# A minibinder against the helical face of the DosS GAF domain

A methionine sits at the heart of this site, with a phenylalanine and a leucine for neighbours and glutamates along the margins. It belongs to the target, the GAF domain of the oxygen sensor histidine kinase DevS/DosS from Mycobacterium tuberculosis.

Target sequence: EPATVFRLVAAEALKLTAADAALVAVPVDEDMPAADVGELLVIETVGSAVASIVGRTIPVAGAVLREVFVNGIPRRVDRVDLEGLDELADAGPALLLPLRARGTVAGVVVVLSQGGPGAFTDEQLEMMAAFADQAALAW

Starting minibinder, 79 residues: MLEELRKDLEEMQKKVDENPNQEDVEEFRDIINKYQEKVKDESKELRQAVYTRLGAFLAMLLIAVHEKEEEEEEEEEGN

In silico complex, binder last:
Amino acid sequence: EPATVFRLVAAEALKLTAADAALVAVPVDEDMPAADVGELLVIETVGSAVASIVGRTIPVAGAVLREVFVNGIPRRVDRVDLEGLDELADAGPALLLPLRARGTVAGVVVVLSQGGPGAFTDEQLEMMAAFADQAALAW
Amino acid sequence: MLEELRKDLEEMQKKVDENPNQEDVEEFRDIINKYQEKVKDESKELRQAVYTRLGAFLAMLLIAVHEKEEEEEEEEEGN
């Protein structure tokens, strides 16, 4: 069950990074090329602060989210900017992890902290990106 | 380093084969932390090789534990 595995990945990402929340977002039409996808649907959340956003969409509009989803490049940012989600307007540091399988990006995991700059490290980004890849391949 | 990791993973695999559980996940997080520290100053190639092996084992472990928990819940509900 793909949604269950994505939830397990998000929950473990939260534990490994000692973060505050995580979410998984995927294209509504899984057959659409990544470059043509205009928005991602939030299908799983972990952490009470983000529980209300399941079912909401995130425009693939910002440079960071496009780099992660379209280009499959993991990113660590000090202040995440996910348009359309007012609940995240004050969100701070984040890891954005592509779920890469067989040359495509099936979705994105976003791990969120309420800490200040430096809450995540590049080492954590590398480990979490490798985990996301292996989890994506396990399906 | 990779030989040491292989042995640690083999030891964990024996535990998982017998009875995968949440304590195994907690123990494996300690292994992840150990190797993240060991490779932080190493080449990108070695870091990626280590992280790939850790990630693959973790993904397998999480699925195995989840399936075991699902099996136990179904037996309880079937009563």

All structures and binding effects here are model predictions, and experiments might show otherwise.

The methionine is the target's Met127, and its neighbours are Phe131 and Leu16. The binder lays helices 2 and 3 across them, while its Arg29 and Arg47 form salt bridges with the target's Glu12 and Glu126, respectively. Each step edits the best binder so far, called the reference, and is judged against it.

## Helix 2 and the periphery

Step 1, Lys34Arg, leaves predicted affinity about level. Neither side chain at this helix 2 position makes a lasting contact with the target, and the positive charge is conserved. The starting design remains the reference.

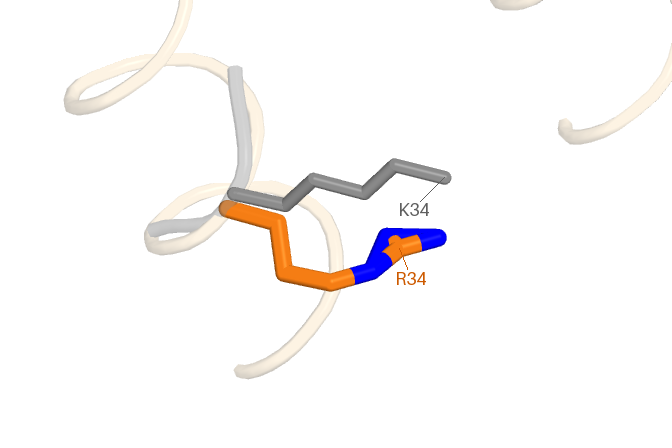
Lys34Arg, with the old side chain gray and the new one orange; target residues are blue in close-ups, but none is near enough to appear here. In every panel, a dashed line is a polar contact in that particular model; a bond that most other predictions lack is treated as absent in the text.

If Gln36Met, Gly55Thr and Glu73Ala are made together, as in step 2, binding is predicted to be better. On helix 2, Gln36 touches only the target's Met127, whereas methionine also reaches Glu123 and Gln124. On helix 3, Gly55 merely grazes the target, whereas threonine rests against its Met127, Ala130 and Phe131. Position 73, farther along that helix, stays out of contact.

Fuller burial of the nonpolar patch may explain the gain, though no single edit can be credited. All three are carried forward.

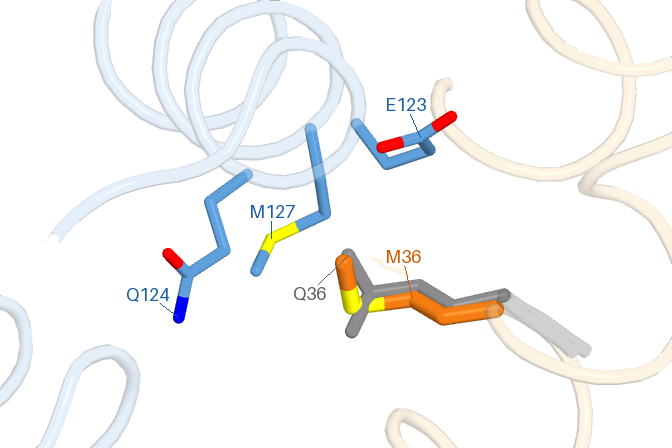
Gln36Met beside the target's Glu123, Gln124 and Met127.

The step 3 variant, with Glu18Lys, Val25Ile and Asp41Gly, is expected to keep the affinity of the reference. Position 18 in helix 1 and position 41 in a loop do not engage the target, and either residue at position 25 in helix 2 only brushes its Glu12. The edits are set aside.

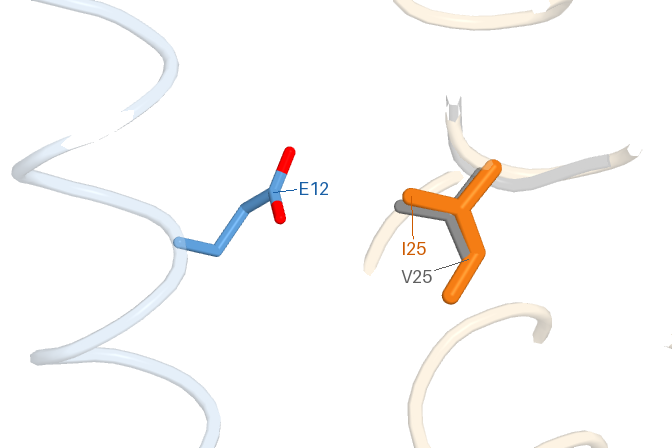
Val25Ile near the target's Glu12.

Engineered into the reference in step 4, Asp24Leu, Lys34Arg, Ser43Pro and Lys44Tyr slightly tighten predicted binding. The contacts explain little: Tyr44 on helix 3 just reaches the target's Glu126, which the lysine does not, and the other positions remain outside the interface. Proline might stiffen the loop leading into helix 3, but that is conjecture. All four edits enter the reference.

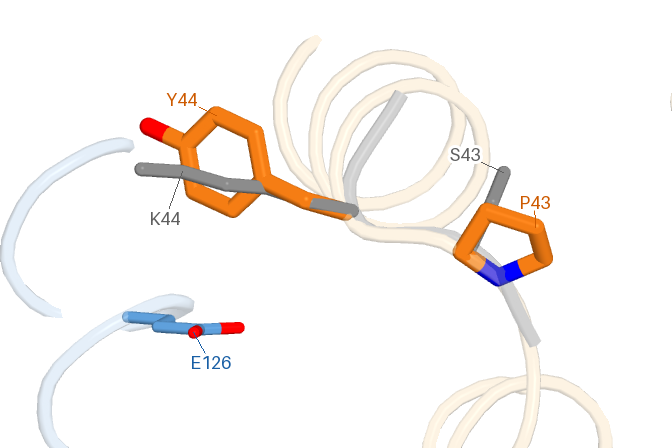
Lys44Tyr and Ser43Pro, with the target's Glu126.

Step 5 builds Asp41Gly alone into this reference, and the variant is modelled as neither stronger nor weaker. The loop position has no steady contact with the target in either form, and Asp41 stays.

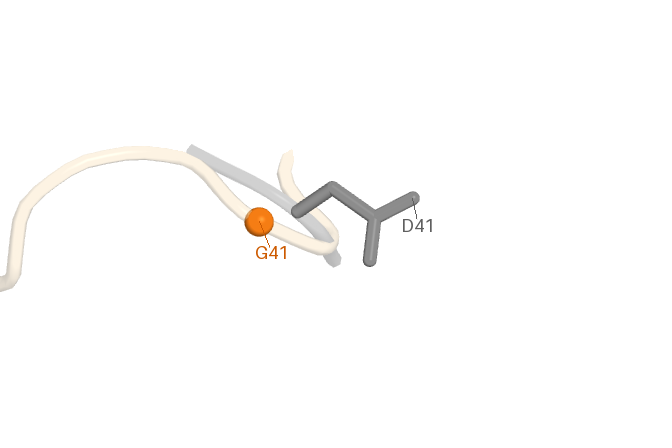
Asp41Gly, with no target residue near enough to draw.

## Helix 3 over the target's Phe131

In step 6, Ala59Val is predicted to favor complex formation. The alanine on helix 3 scarcely reaches the target's Phe131 and Gln134, while valine packs against both. The binder's Thr55 also gains a hydrogen bond to the backbone of the target's Ala130. The branched nonpolar side chain probably fills space beside the aromatic ring that a methyl group leaves open. Val59 is carried forward.

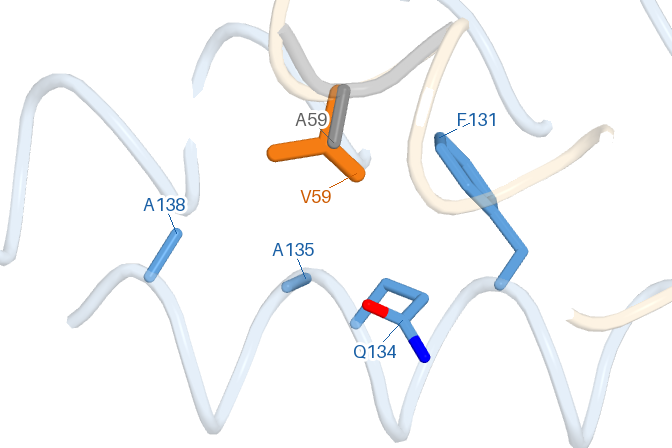
Ala59Val among the target's Phe131, Gln134, Ala135 and Ala138.

Step 7, Thr55Val, brings a large loss of predicted affinity. Valine keeps threonine's contacts with the target's Met127, Ala130 and Phe131 and adds Gln134, but the hydrogen bond to Ala130 disappears. The two side chains are nearly the same shape, so the likely cost lies in pressing a methyl group against polar backbone where a hydroxyl fits. Thr55 stays.

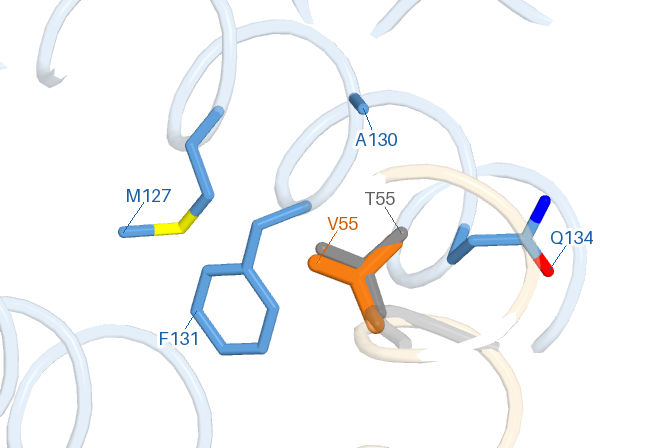
Thr55Val against the target's Met127, Ala130, Phe131 and Gln134.

If Met36His, Tyr51Leu and Val59Ile are made, as in step 8, binding is expected to be comparable. His36 gives up the target's Gln124 but hydrogen-bonds to the backbone of its Glu123. On helix 3, Leu51 keeps the tyrosine's partners, and Ile59 extends to the target's Ala135. Meanwhile the binder's Ile32 comes away from the target's Leu16 and Met127. Gains and losses may cancel, and the reference is unchanged.

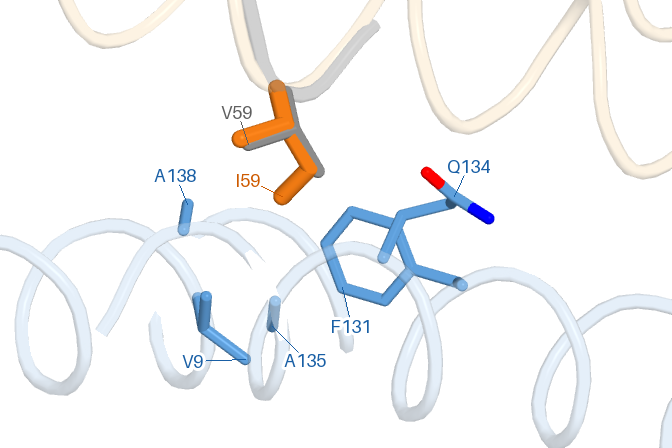
Val59Ile among the target's Val9, Phe131, Gln134, Ala135 and Ala138.

## The acidic flanks

The Arg29Val variant of step 9 is predicted to lose affinity. From helix 2, the arginine pairs with the target's Glu12 and lies along its Lys15 and Leu16. Valine retains only the Leu16 contact, and the binder's Ile32 and Leu58 lose touch with that same leucine. Both charge and reach appear useful here, and Arg29 is kept.

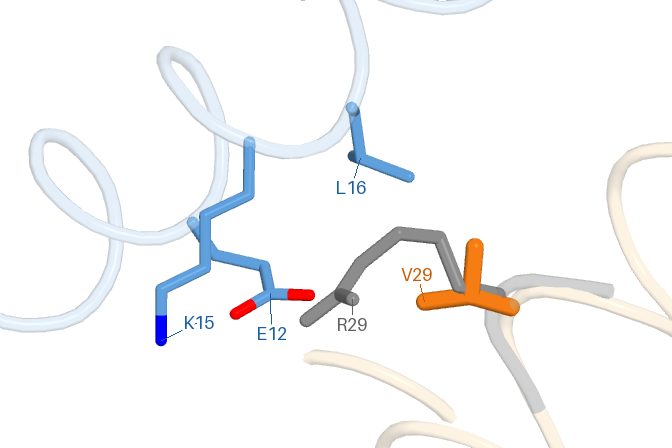
Arg29Val beside the target's Glu12, Lys15 and Leu16.

Introduced into the reference in step 10, Tyr51Met loosens modelled binding. Either side chain lies against the target's Glu126 and Met127, but with methionine the binder's Ile32 and Thr55 no longer pack against Met127. A rigid ring may support the surrounding interface better than a flexible chain. The ring need not be essential, since leucine is tolerated alongside the other edits of step 8. Tyr51 stays.

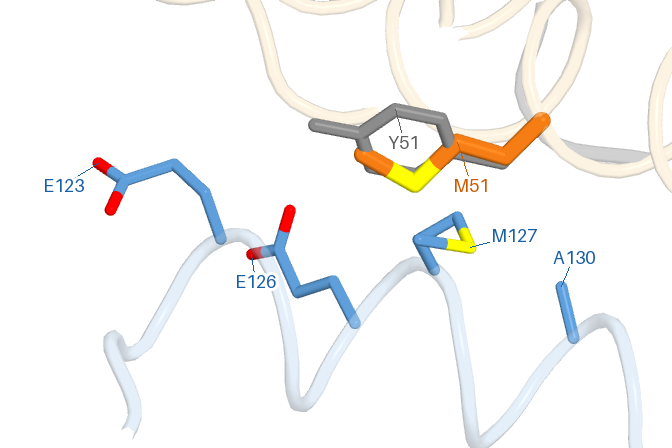
Tyr51Met with the target's Glu123, Glu126, Met127 and Ala130.

## The centre of the site

Step 11 builds Glu23Asp, Thr55Gly, Val59Ile and Ala73Glu into the reference, giving a binder computed to be neither stronger nor weaker. Glycine surrenders the threonine's packing and hydrogen bond. Ile59 trades the target's Phe131 for its Val9 and Ala135, while the binder's Ile32 picks up that phenylalanine. Position 23 in helix 2 and position 73 remain out of contact. The interface seems able to repack, and none of the edits is adopted.

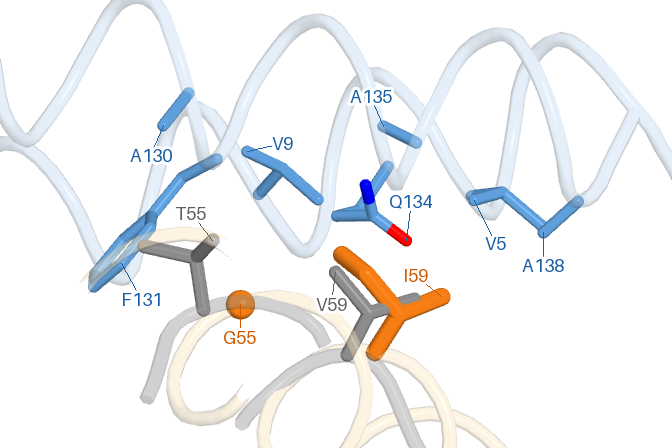
Val59Ile and Thr55Gly, with target residues including Val9, Ala130, Phe131, Gln134 and Ala135.

In step 12, Arg29Gln, Met36Arg, Lys40Gln and Thr55His are predicted to strongly disfavor complex formation. Gln29 reduces the salt bridge with the target's Glu12 to a hydrogen bond. Arg36 gains a salt bridge with the target's Glu123, while position 40 on helix 2 loses its faint contact there. His55 hydrogen-bonds to the target backbone at Met127 and Phe131, but the binder's Leu62 comes off Phe131.

The new polar bonds may be outweighed by crowding at position 55 or by the lost charge at 29; the edits cannot be separated. All are dropped.

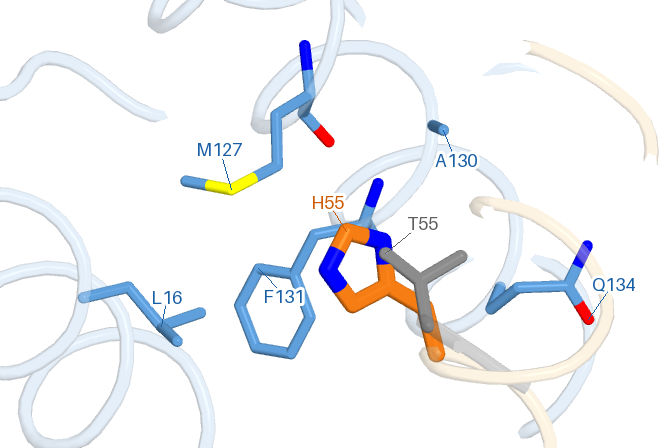
Thr55His among the target's Leu16, Met127, Ala130, Phe131 and Gln134.

Step 13 combines Ile32Val, Tyr51Phe, Thr52Trp and His66Ser, for a large loss of predicted affinity. Val32 no longer reaches the target's Leu16, and Ser66 on helix 3 lets go of the target's Thr4. Phe51 keeps the tyrosine's contacts. Also on helix 3, Trp52 spreads over the target's Asp133, Gln134 and Leu137, where threonine hardly touches the surface, and the binder's Thr55 loses its hydrogen bond. The added bulk may unseat the helix, though the shortened side chains could matter as much. The reference stands.

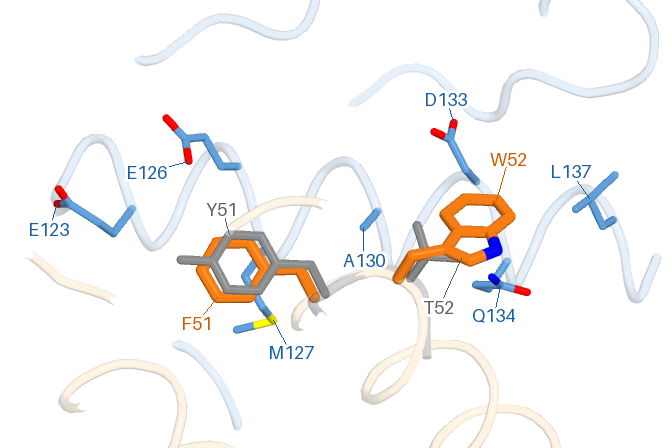
Tyr51Phe and Thr52Trp, with target residues including Glu126, Met127, Asp133, Gln134 and Leu137.

If Thr55Gly is made alone, as in step 14, predicted binding is comparable. The threonine's packing and hydrogen bond vanish, but the binder's Ile32 and Leu54 close onto the target's Phe131. Loss of that bond therefore cannot by itself explain the valine result in step 7. More likely, this tight spot accepts a small hydroxyl-bearing side chain or none at all, and penalizes bulk that does not suit the backbone opposite. Thr55 remains in the reference.

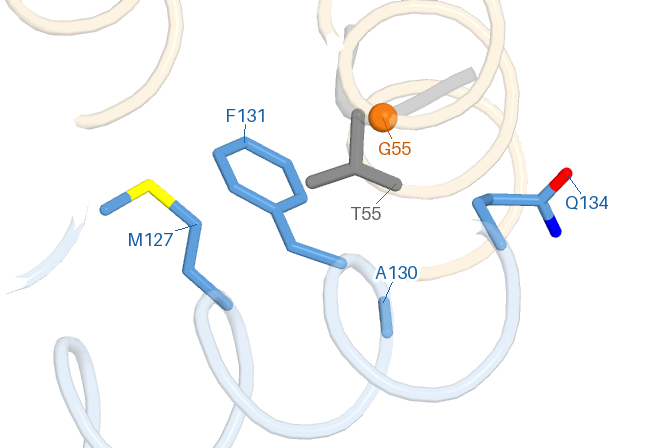
Thr55Gly opposite the target's Met127, Ala130, Phe131 and Gln134.

The step 15 variant, with Ile32Trp, Thr52Asn and Ala56Leu, is expected to lose a great deal of affinity. The edited positions keep their target partners: Leu16 and Met127 for Trp32, Gln134 for Leu56 on helix 3, and only a light touch on Ala130 and Gln134 for Asn52. However, the binder's Arg29 loses the target's Leu16, and its Met36 loses the target's Glu123 and Gln124. One or both larger side chains may prop the surfaces apart. The edits are discarded.

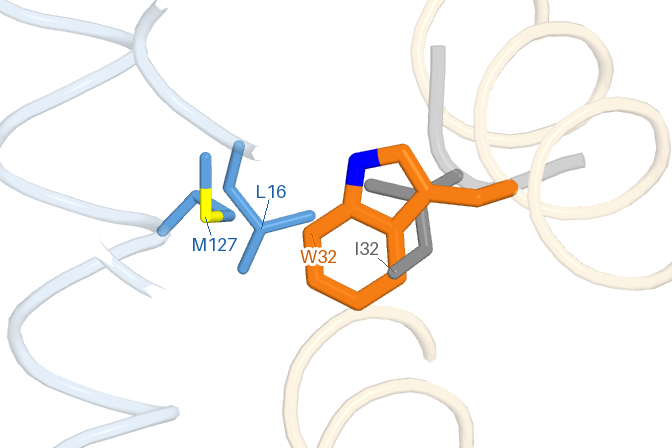
Ile32Trp against the target's Leu16 and Met127.

## The rim and the scaffold behind it

Engineered into the reference in step 16, His66Glu preserves predicted binding. Glutamate keeps the histidine's contacts with the target's Thr4 and Leu8 and adds a salt bridge to its Arg7. An ion pair at the rim competes with water and may be worth little, and the binder's Glu67 now lies near the like-charged Glu1 of the target. His66 stays.

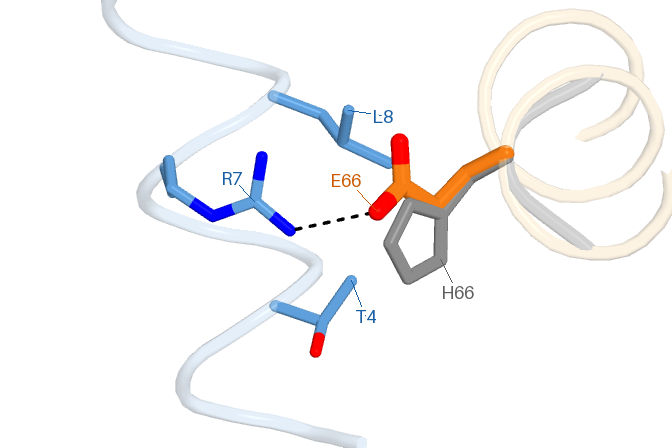
His66Glu beside the target's Thr4, Arg7 and Leu8.

Step 17 builds Gln13Arg, Met36His and Ala56Ser into the reference, and the variant is predicted to be the weaker binder. Position 13 in helix 1 is out of contact, and His36 and Ser56 keep their predecessors' partners. Elsewhere, the binder's Thr55 loses its hydrogen bond and its contact with the target's Met127, and its Leu58 leaves the target's Leu16. More polar side chains may seal the patch less well, though His36 is tolerated in the combination of step 8. The reference is retained.

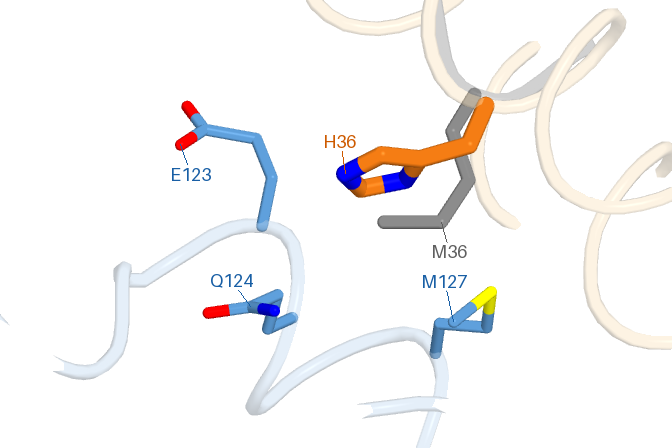
Met36His beside the target's Glu123, Gln124 and Met127.

In step 18, Asn19Leu, Leu24Asp, Phe28His and Asp41Gly are predicted to disfavor complex formation. Loop positions 19 and 41 and helix 2 positions 24 and 28 have no lasting target contact before or after, so their contacts offer no explanation. The binder's Ile32 does lose the target's Leu16, which may reflect a shift in helix 2. Asp41Gly, neutral alone, is the least likely cause. None of the edits is kept.

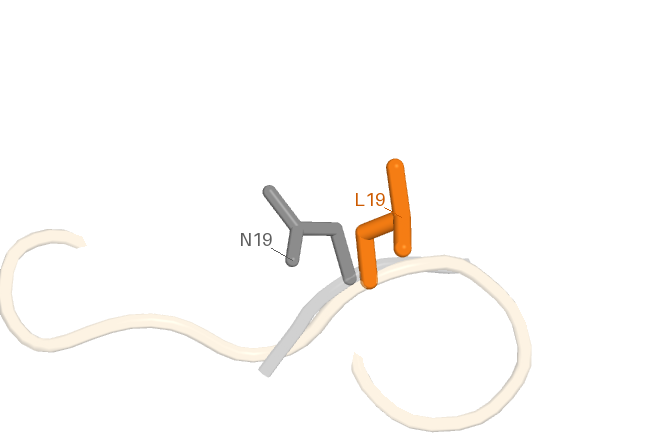
Asn19Leu, with no target residue near enough to draw.

## The interface as a whole

The best design is the reference established in step 6, which carries Asp24Leu, Lys34Arg, Gln36Met, Ser43Pro, Lys44Tyr, Gly55Thr, Ala59Val and Glu73Ala. It is predicted to bind far better than the starting design, and its interface is modelled with confidence.

Final sequence: MLEELRKDLEEMQKKVDENPNQELVEEFRDIINRYMEKVKDEPYELRQAVYTRLTAFLVMLLIAVHEKEEEEAEEEEGN

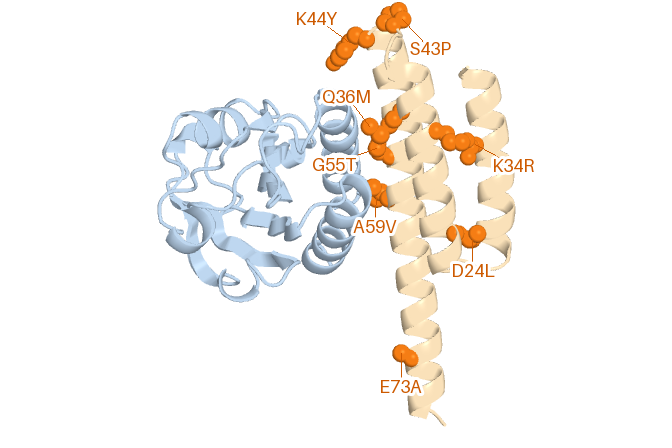
The final complex, with the target pale blue, the binder pale orange and the side chains that differ from the start as orange spheres.

The predictions favor a close-fitting, largely nonpolar cover for the target's Met127, Phe131 and Leu16, supplied by the binder's Ile32, Met36, Tyr51, Leu58, Val59 and Leu62. Valine at binder position 59 is the only gain traced to a single edit, and isoleucine there is tolerated in combination. Position 51 does better with tyrosine than with methionine, and position 55 takes threonine or glycine. On the flanks, the binder's Arg29 and Arg47 meet the target's Glu12 and Glu126, although only Arg29 is tested. A further salt bridge from position 66 brings no predicted benefit.

The predictions argue against valine at binder positions 55 and 29. They also caution against extra bulk at positions 32, 52, 55 and 56, and against disturbing the scaffold around helix 2, though that evidence comes only from combined edits. On this surface, a new contact seems to help only when the packing around the target's methionine and phenylalanine can accommodate it.